# Shaping a nanobody against mouse Tldc2

A surface that mixes charged and nonpolar side chains poses a double problem: a binder must cover the nonpolar groups while compensating the charges it removes from water. The site considered here, on mouse TLD domain-containing protein 2 (Tldc2), is such a surface, formed from helices and loops.

Target sequence: MEDTLSGEEGEEEEEEEPAPAPAPQDPVEPQLTEASQVLGASEIKQLSLHLPPRVTGHPWSLVFCTSRDGFSLRRLYRQMEGHSGPVLLLLRDQDGQMFGAFSSSAIRLSKGFYGTGETFLFSFSPQLKVFKWTGHNSFFVKGDLDSLMMGSGSGQFGLWLDGDLYHGGSYPCATFNNEVLARREQFCIKELEAWVLS

Starting nanobody: EVQLLESGGGEVQPGGSLRLSCAASGFTFDDYAISWYRQAPGKQREWVSTIYSGGSTNYAESVKGRFTISRDNAKNTLYLQMSSLRAEDTAVYYCAADTYDESGTYEDYWGQGTLVTVKP

This is the structural model for those sequences.
Amino acid sequence: MEDTLSGEEGEEEEEEEPAPAPAPQDPVEPQLTEASQVLGASEIKQLSLHLPPRVTGHPWSLVFCTSRDGFSLRRLYRQMEGHSGPVLLLLRDQDGQMFGAFSSSAIRLSKGFYGTGETFLFSFSPQLKVFKWTGHNSFFVKGDLDSLMMGSGSGQFGLWLDGDLYHGGSYPCATFNNEVLARREQFCIKELEAWVLS
Amino acid sequence: EVQLLESGGGEVQPGGSLRLSCAASGFTFDDYAISWYRQAPGKQREWVSTIYSGGSTNYAESVKGRFTISRDNAKNTLYLQMSSLRAEDTAVYYCAADTYDESGTYEDYWGQGTLVTVKP
């Protein structure tokens, strides 16, 4: 098949054929609109297997990253305007650890916690661990001017990020019964990306 | 009203140096992080560096070791010392701050930019 140039009959010429248009992706493999600076292809594939069915097959669109948009939670909220979610937050800290969260809806300023039990936390160390909703409370996501929190209970947050997207924390919490997501409870962010999966 | 005004751009040879300034007004400068960004022709704007209210700094990998961000809180002025300049550093450079305006709204604010051209 080199079939576009030479007529269609006697030749076995491959058109460029598709090189098998390499075609059809594995049904579970996500399509990203651009390359991630946090996760590689293997990690993306592993994580995609845990996403809720309603996002399966939807491309991942990058709407915010700290290397492009700067280290600002306010800019993250602004770039989220006009999007309803769901959102995947991918982090790499200064120790090289990769972790993050899936949020059932867009990351926004809020007066209290919002979201649904589709929300989860995850880490790679280097094995992927996914921490799904326990059913013990509904403290999924809360967006303040100076901090973003995901998961709570007993005065601690599963994932906490400051307003400059430079410092963060991770503690076990009742919402997800998670482990500490980074190497230590407190971490410094090297890169954060927000992807919309709709 | 929050205002940011960049200056110090110009033409320079590869390997040369420039110092950019950003004069800030209309907010409590000392309390907020302030950053440099740049936009090359035909490209998306990219983050360059941030200095936080406590004085710690962070840099894009492409400029680490060559650029130094600093602030003078007494003069409400942000600086970017650029050295070992390369052709890829050619861009319009902007300063930006996320802060409260006089009405209490928390927004990002941008200057108009200053052009840096590194000529071969």
């Amino acid at each position: 098949m080199e079939d576009t140039l030479s007529g269609e009959e006697g030749e076995e010429e491959e058109e460029e054929e598709p090189a098998p248009a390499p075609a059809p992706q594995d049904p579970v493999e996500p399509q990203l609109t651009e390359a991630s600076q946090v996760l590689g292809a293997s990690e993306i594939k592993q994580l995609s297997l845990h996403l809720p069915p309603r996002v399966t097959g939807h491309p991942w669109s990058l709407v915010f990253c700290t290397s492009r948009d700067g280290f600002s939670l306010r800019r993250l909220y602004r770039q989220m305007e006009g999007h309803s979610g769901p959102v995947l937050l991918l982090l790499r800290d200064q120790d090289g650890q990769m972790f993050g969260a899936f949020s059932s809806s867009a990351i926004r300023l809020s007066k209290g916690f919002y979201g649904t039990g589709e929300t989860f936390l995850f880490s790679f160390s280097p094995q992927l661990k996914v921490f799904k909703w326990t059913g013990h409370n509904s403290f999924f996501v809360k967006g303040d001017l100076d901090s973003l929190m995901m998961g709570s209970g007993s005065g601690q947050f599963g994932l906490w990020l400051d307003g400059d997207l430079y410092h963060g924390g991770s503690y076990p919490c009742a919402t997800f019964n998670n482990e500490v997501l980074a190497r230590r409870e407190q971490f410094c962010i090297k890169e954060l990306e927000a992807w919309v999966l709709s | 009203e929050v205002q940011l005004l960049e200056s110090g751009g110009g033409e320079v040879q590869p390997g040369g140096s420039l110092r950019l300034s950003c004069a800030a007004s209309g907010f409590t400068f000392d309390d907020y992080a302030i950053s440099w960004y740049r936009q090359a022709p035909g490209k998306q704007r990219e983050w360059v560096s941030t200095i936080y209210s406590g004085g710690s700094t962070n840099y894009a990998e492409s400029v680490k070791g060559r650029f130094t961000i600093s602030r003078d809180n007494a003069k409400n002025t942000l600086y970017l010392q650029m050295s070992s300049l390369r052709a890829e550093d050619t861009a319009v450079y902007y300063c930006a701050a996320d802060t409260y305006d006089e009405s209490g709204t928390y927004e990002d604010y941008w200057g108009q930019g200053t052009l840096v051209t590194v000529k071969p």

All structures and binding effects described here are computed, and none is measured. Residues are numbered sequentially along each chain, without an antibody numbering scheme. Each round applies changes to the running best, initially the starting nanobody, for which no reliable binding mode is predicted.

## 1. Y100->W/T105->E

Compared with the running best, the binder carrying Y100->W/T105->E shows equally poor predicted affinity. A larger ring and an added acid in CDR3 leave its placement uncertain, so there are no contacts to interpret, and neither change is kept.

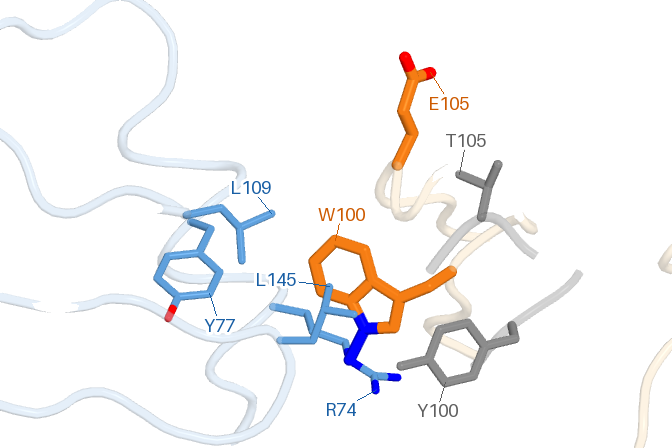
Y100->W/T105->E, with old side chains in gray, new ones in orange, and target R74, Y77, L109 and L145 in blue. In every panel, a dashed line is a polar contact in that particular model; a bond that most other predictions lack is treated as absent in the text.

## 2. D98->S/Y100->L

The D98->S/Y100->L variant is predicted to bind as poorly as the running best. Removing a charge and an aromatic ring from CDR3 also yields no dependable complex, and the starting sequence stands.

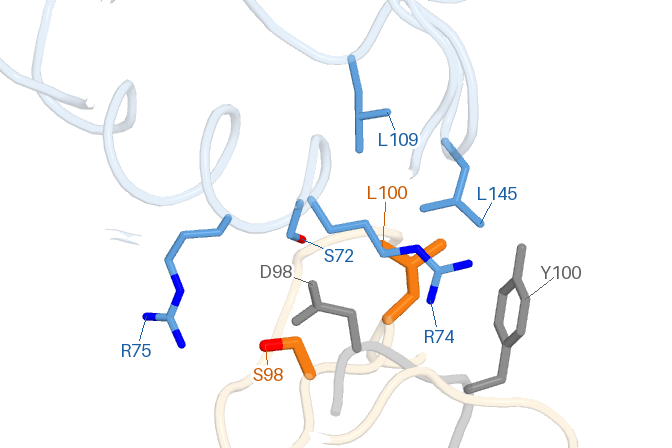
D98->S/Y100->L, with target S72, R74, R75, L109 and L145.

## 3. A33->E/A97->T/Y106->W

The A33->E/A97->T/Y106->W variant is modelled to associate far more readily, and it becomes the running best. A defined binding mode now appears. In CDR1, E33 forms a hydrogen bond with target S72, which an alanine side chain cannot do. In CDR3, W106 lies against target R74, Y77, R78, E81, L109 and L145 and makes a backbone hydrogen bond to E81, while T97 has no persistent target contact.

The indole plausibly suits this patch of nonpolar groups and long charged side chains. Because the changes arrive together, however, none can be credited alone.

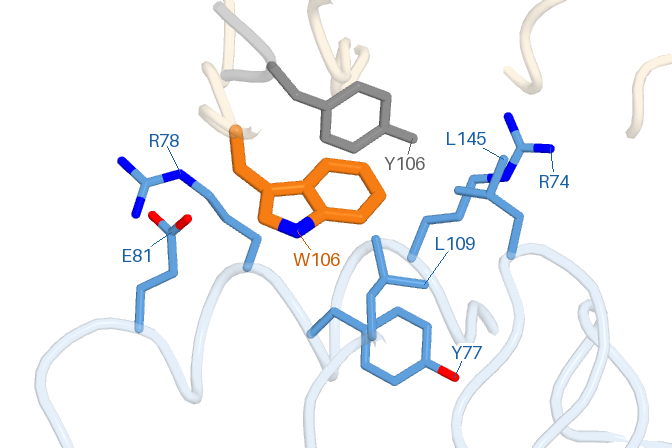
Y106->W, with the old binder superimposed on the new pose beside target R74, Y77, R78, E81, L109 and L145.

## 4. W106->L

If W106->L is made, predicted binding stays about level. Leucine retains the packing against target R74, Y77 and L109 but gives up R78, E81 and L145. A smaller hydrophobic side chain therefore seems sufficient, although the running best keeps W106.

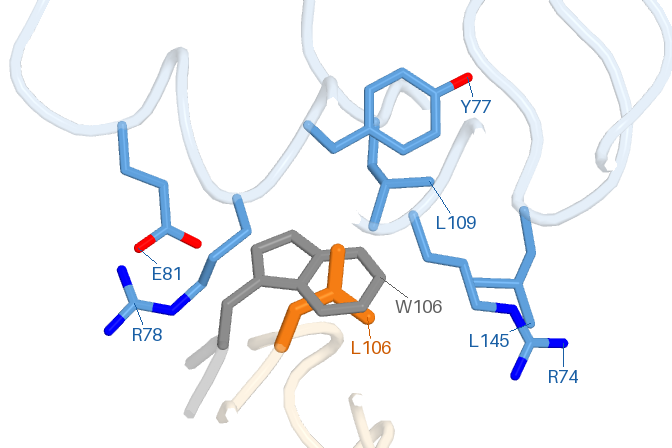
W106->L, with target R74, Y77, R78, E81, L109 and L145.

## 5. E107->T

Adding E107->T is expected to make little difference to binding. Either side chain at this CDR3 position only grazes target R78. Binder D98 and D108 gain packing against R78, while framework R45 approaches the like charge of target R75. These effects may be small or may cancel, and the change is set aside.

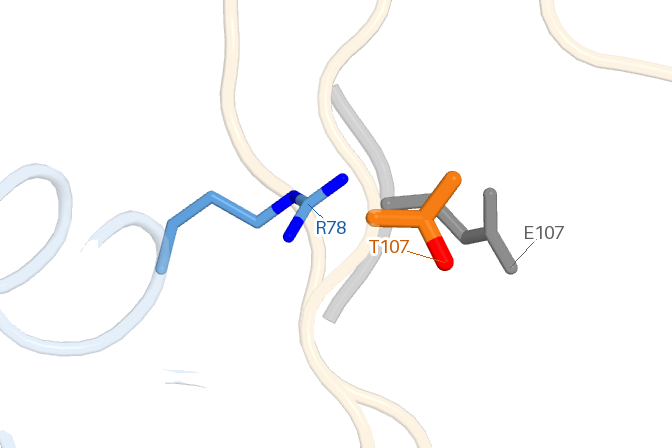
E107->T, with target R78.

## 6. T99->E/E107->T

Relative to the running best, the binder carrying T99->E/E107->T shows a slight gain in predicted affinity, and both changes are carried forward. CDR3 position 99, previously without a stable contact, now brushes target R74, while position 107 loses its marginal contact with R78. Binder D98 gains a salt bridge to R74, and binder D108 settles against R78.

Since E107->T alone is neutral, the gain probably depends on E99, alone or in combination. An acid near the target's arginines is electrostatically reasonable even with little direct contact.

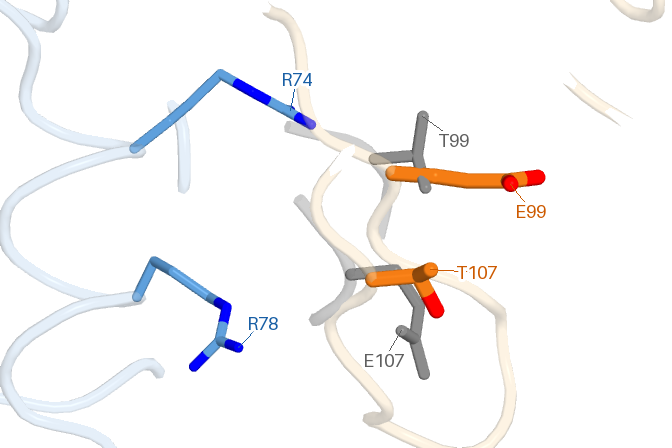
T99->E/E107->T, with target R74 and R78.

## 7. D30->S/T97->V/T105->K

The D30->S/T97->V/T105->K variant is predicted to bind about as well as the running best and is not retained. Position 30 in CDR1 remains unengaged, V97 loses the faint contact of threonine with target R75, and K105 just reaches target E81.

In the framework, Q44 gains a hydrogen bond to target R68, and W47 exchanges a backbone hydrogen bond with target S67 for packing against D69. Binder D98 trades its salt bridge with R74 for packing against R75. These exchanges apparently balance.

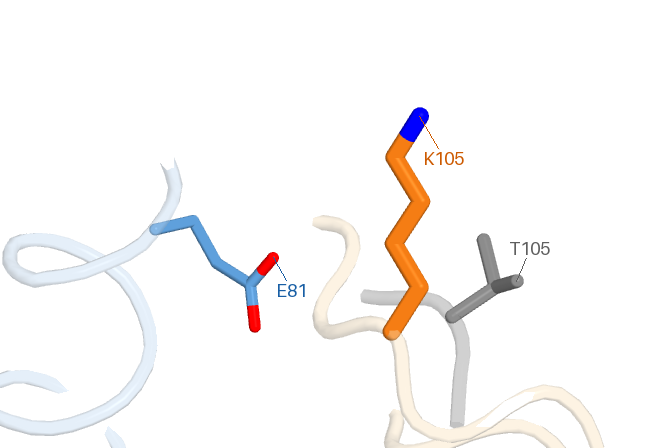
T105->K, with target E81.

## 8. E33->D/Y52->A/D108->M

The E33->D/Y52->A/D108->M variant is modelled to associate far less readily and is discarded. In the running best, E33 hydrogen-bonds to target S72 and rests against R74. Y52 in CDR2 hydrogen-bonds to the backbone of target F71 and D164, and D108 in CDR3 forms salt bridges with target R75 and R78.

With the first acid shortened, the ring removed and the second acid made neutral, the binder can no longer be placed reliably. Any of these losses could be responsible, and this round cannot separate them.

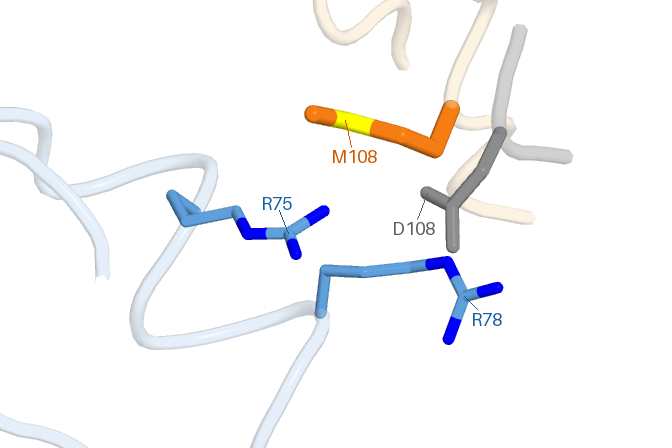
D108->M, with target R75 and R78.

## 9. D30->S/T105->K

When D30->S/T105->K is introduced, predicted binding holds steady, and the running best stands. Position 30 again stays clear of the target, and K105 gains only a glancing contact with target E81. Binder W47 shifts as in round 7. Binder D98 loses its salt bridge to target R74 but leans against R75 and R78, while binder D108 loses packing against R78. The lysine seems too peripheral to profit from the opposite charge of E81.

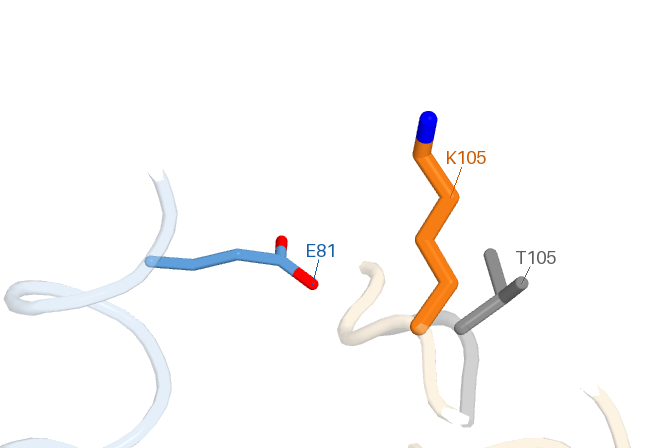
T105->K, with target E81.

## 10. D30->S/S35->H/T105->K

Adding D30->S/S35->H/T105->K is expected to make binding slightly tighter, and this variant becomes the running best. It differs from the round 9 variant only at position 35 in CDR1, which points to the histidine. Serine there has no lasting target contact, whereas H35 lies against target R75, plausibly because its ring reaches farther.

S30 remains unengaged and K105 marginal. The W47 shift recurs, as does the loss of the salt bridge between binder D98 and target R74.

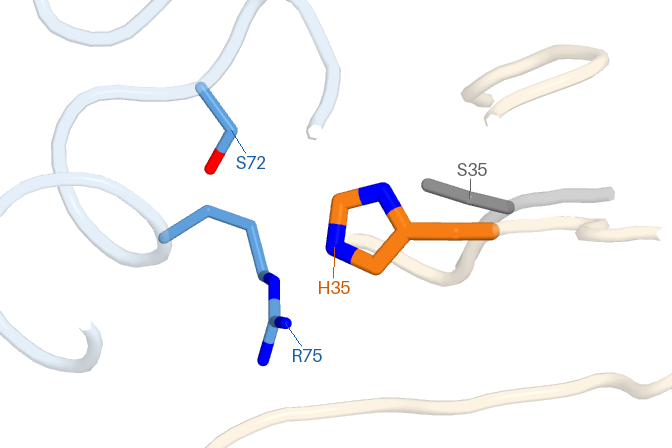
S35->H, with target S72 and R75.

## 11. T97->V/E102->S

Compared with the running best, the binder carrying T97->V/E102->S shows essentially unchanged predicted affinity. Neither CDR3 position engages the target consistently before or after, which probably explains why losing a hydroxyl and a charge costs so little. Neither change is kept.

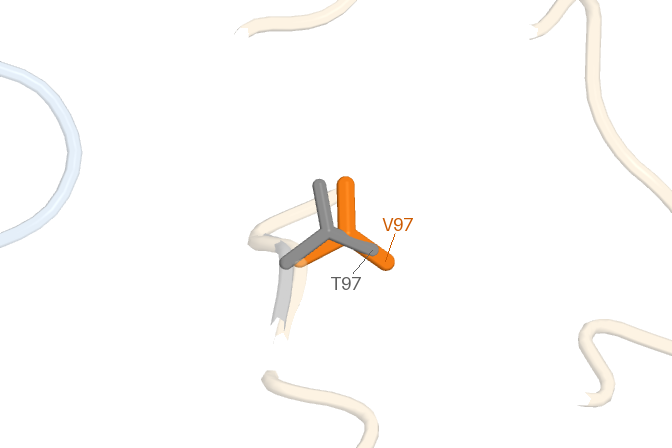
T97->V, with no target residue near enough to be drawn.

## 12. K105->N/T107->W

The K105->N/T107->W variant is predicted to bind about the same and is not adopted. The faint contacts with target E81 and R78 disappear, and even the bulky tryptophan finds no stable partner. Binder Y100 gains packing against target L145, while binder H35 loses its contact with R75. Either these offset each other, or the histidine contact is worth little.

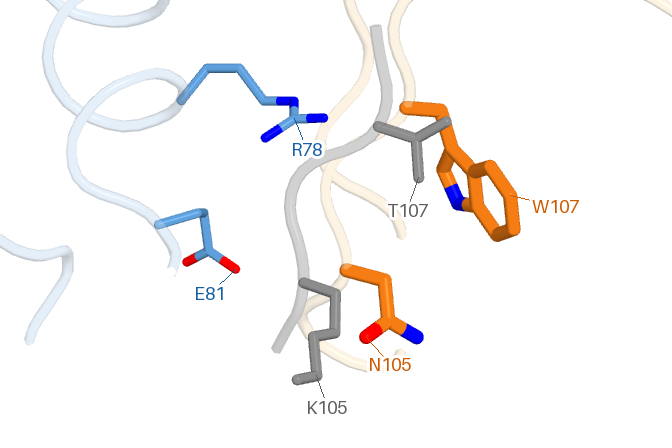
K105->N/T107->W, with target R78 and E81.

## 13. Y52->H

The Y52->H variant is modelled to associate far less readily, so tyrosine stays. Histidine nevertheless preserves the hydrogen bond to the backbone of target F71 and the packing against D164. Binder Y37 and Q44 lose packing against target D69 and R68, respectively, while binder W47 gains it against S67 and R68, and binder N58 against F71.

These contacts do not readily explain so large a loss. One possibility is that the longer tyrosine holds the neighbouring framework in a more favorable position.

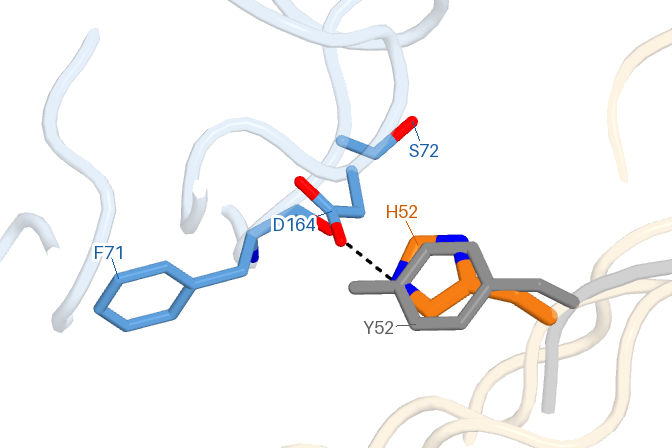
Y52->H, with target F71, S72 and D164.

## 14. E102->S/K105->T

If E102->S/K105->T is made, predicted binding stays where it is, and the running best stands. Position 102 remains out of steady contact, and T105 skims target E81 much as lysine does. Neither charge appears important.

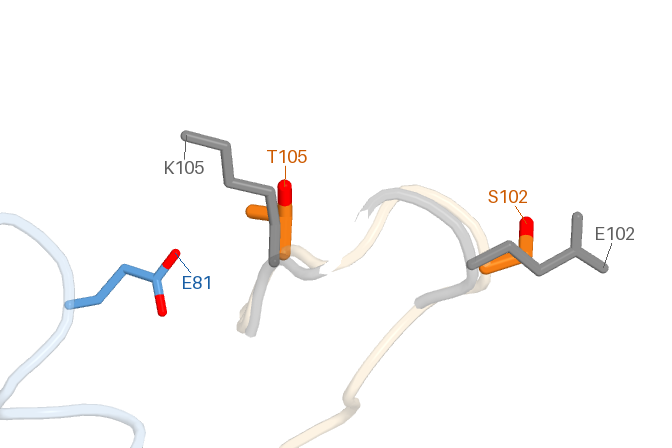
E102->S/K105->T, with target E81.

## What the target asks of a binder

The best design overall comes from round 10 and carries D30->S/A33->E/S35->H/A97->T/T99->E/T105->K/Y106->W/E107->T. It is predicted to bind far better than the starting nanobody, through a confidently modelled interface.

Final sequence: EVQLLESGGGEVQPGGSLRLSCAASGFTFSDYEIHWYRQAPGKQREWVSTIYSGGSTNYAESVKGRFTISRDNAKNTLYLQMSSLRAEDTAVYYCATDEYDESGKWTDYWGQGTLVTVKP

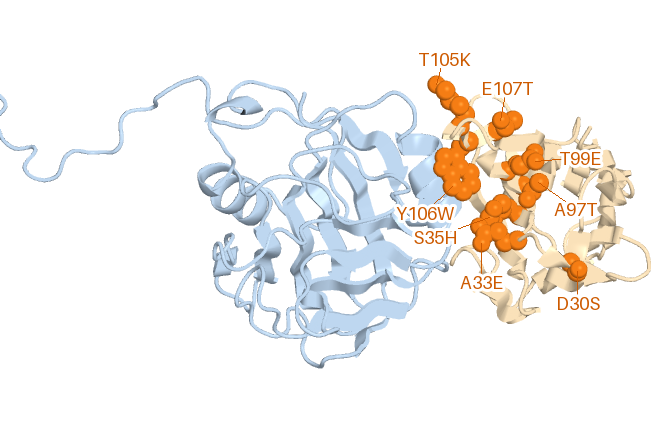
The final complex, with the target in pale blue, the binder in pale orange, and side chains that differ from the start as orange spheres.

The predictions favor acids facing the target's helical arginines: in the final model, binder D98 pairs with R75, and binder D108 with R75 and R78. Glutamate at binder position 99 and histidine at 35 seem to add small gains. The adjacent nonpolar patch suits a hydrophobic side chain at binder position 106, either tryptophan or leucine, with binder Y100 also covering target L109.

Along target residues 68 to 72, the models favor aromatic packing and hydrogen bonds. Binder Y37, W47 and Y52 bond to the backbone of D69, R68 and F71, respectively, while binder Q44 rests against R68 and binder E33 bonds to S72. The framework's role is inferred from contacts alone.

Binder positions 30, 97, 102, 105 and 107 tolerate the alternatives tried once the interface has formed, and extra bulk at 107 or positive charge at 105 brings no evident benefit. Above all, the predictions favor keeping tyrosine at 52, avoiding both histidine there and the joint replacement of E33, Y52 and D108.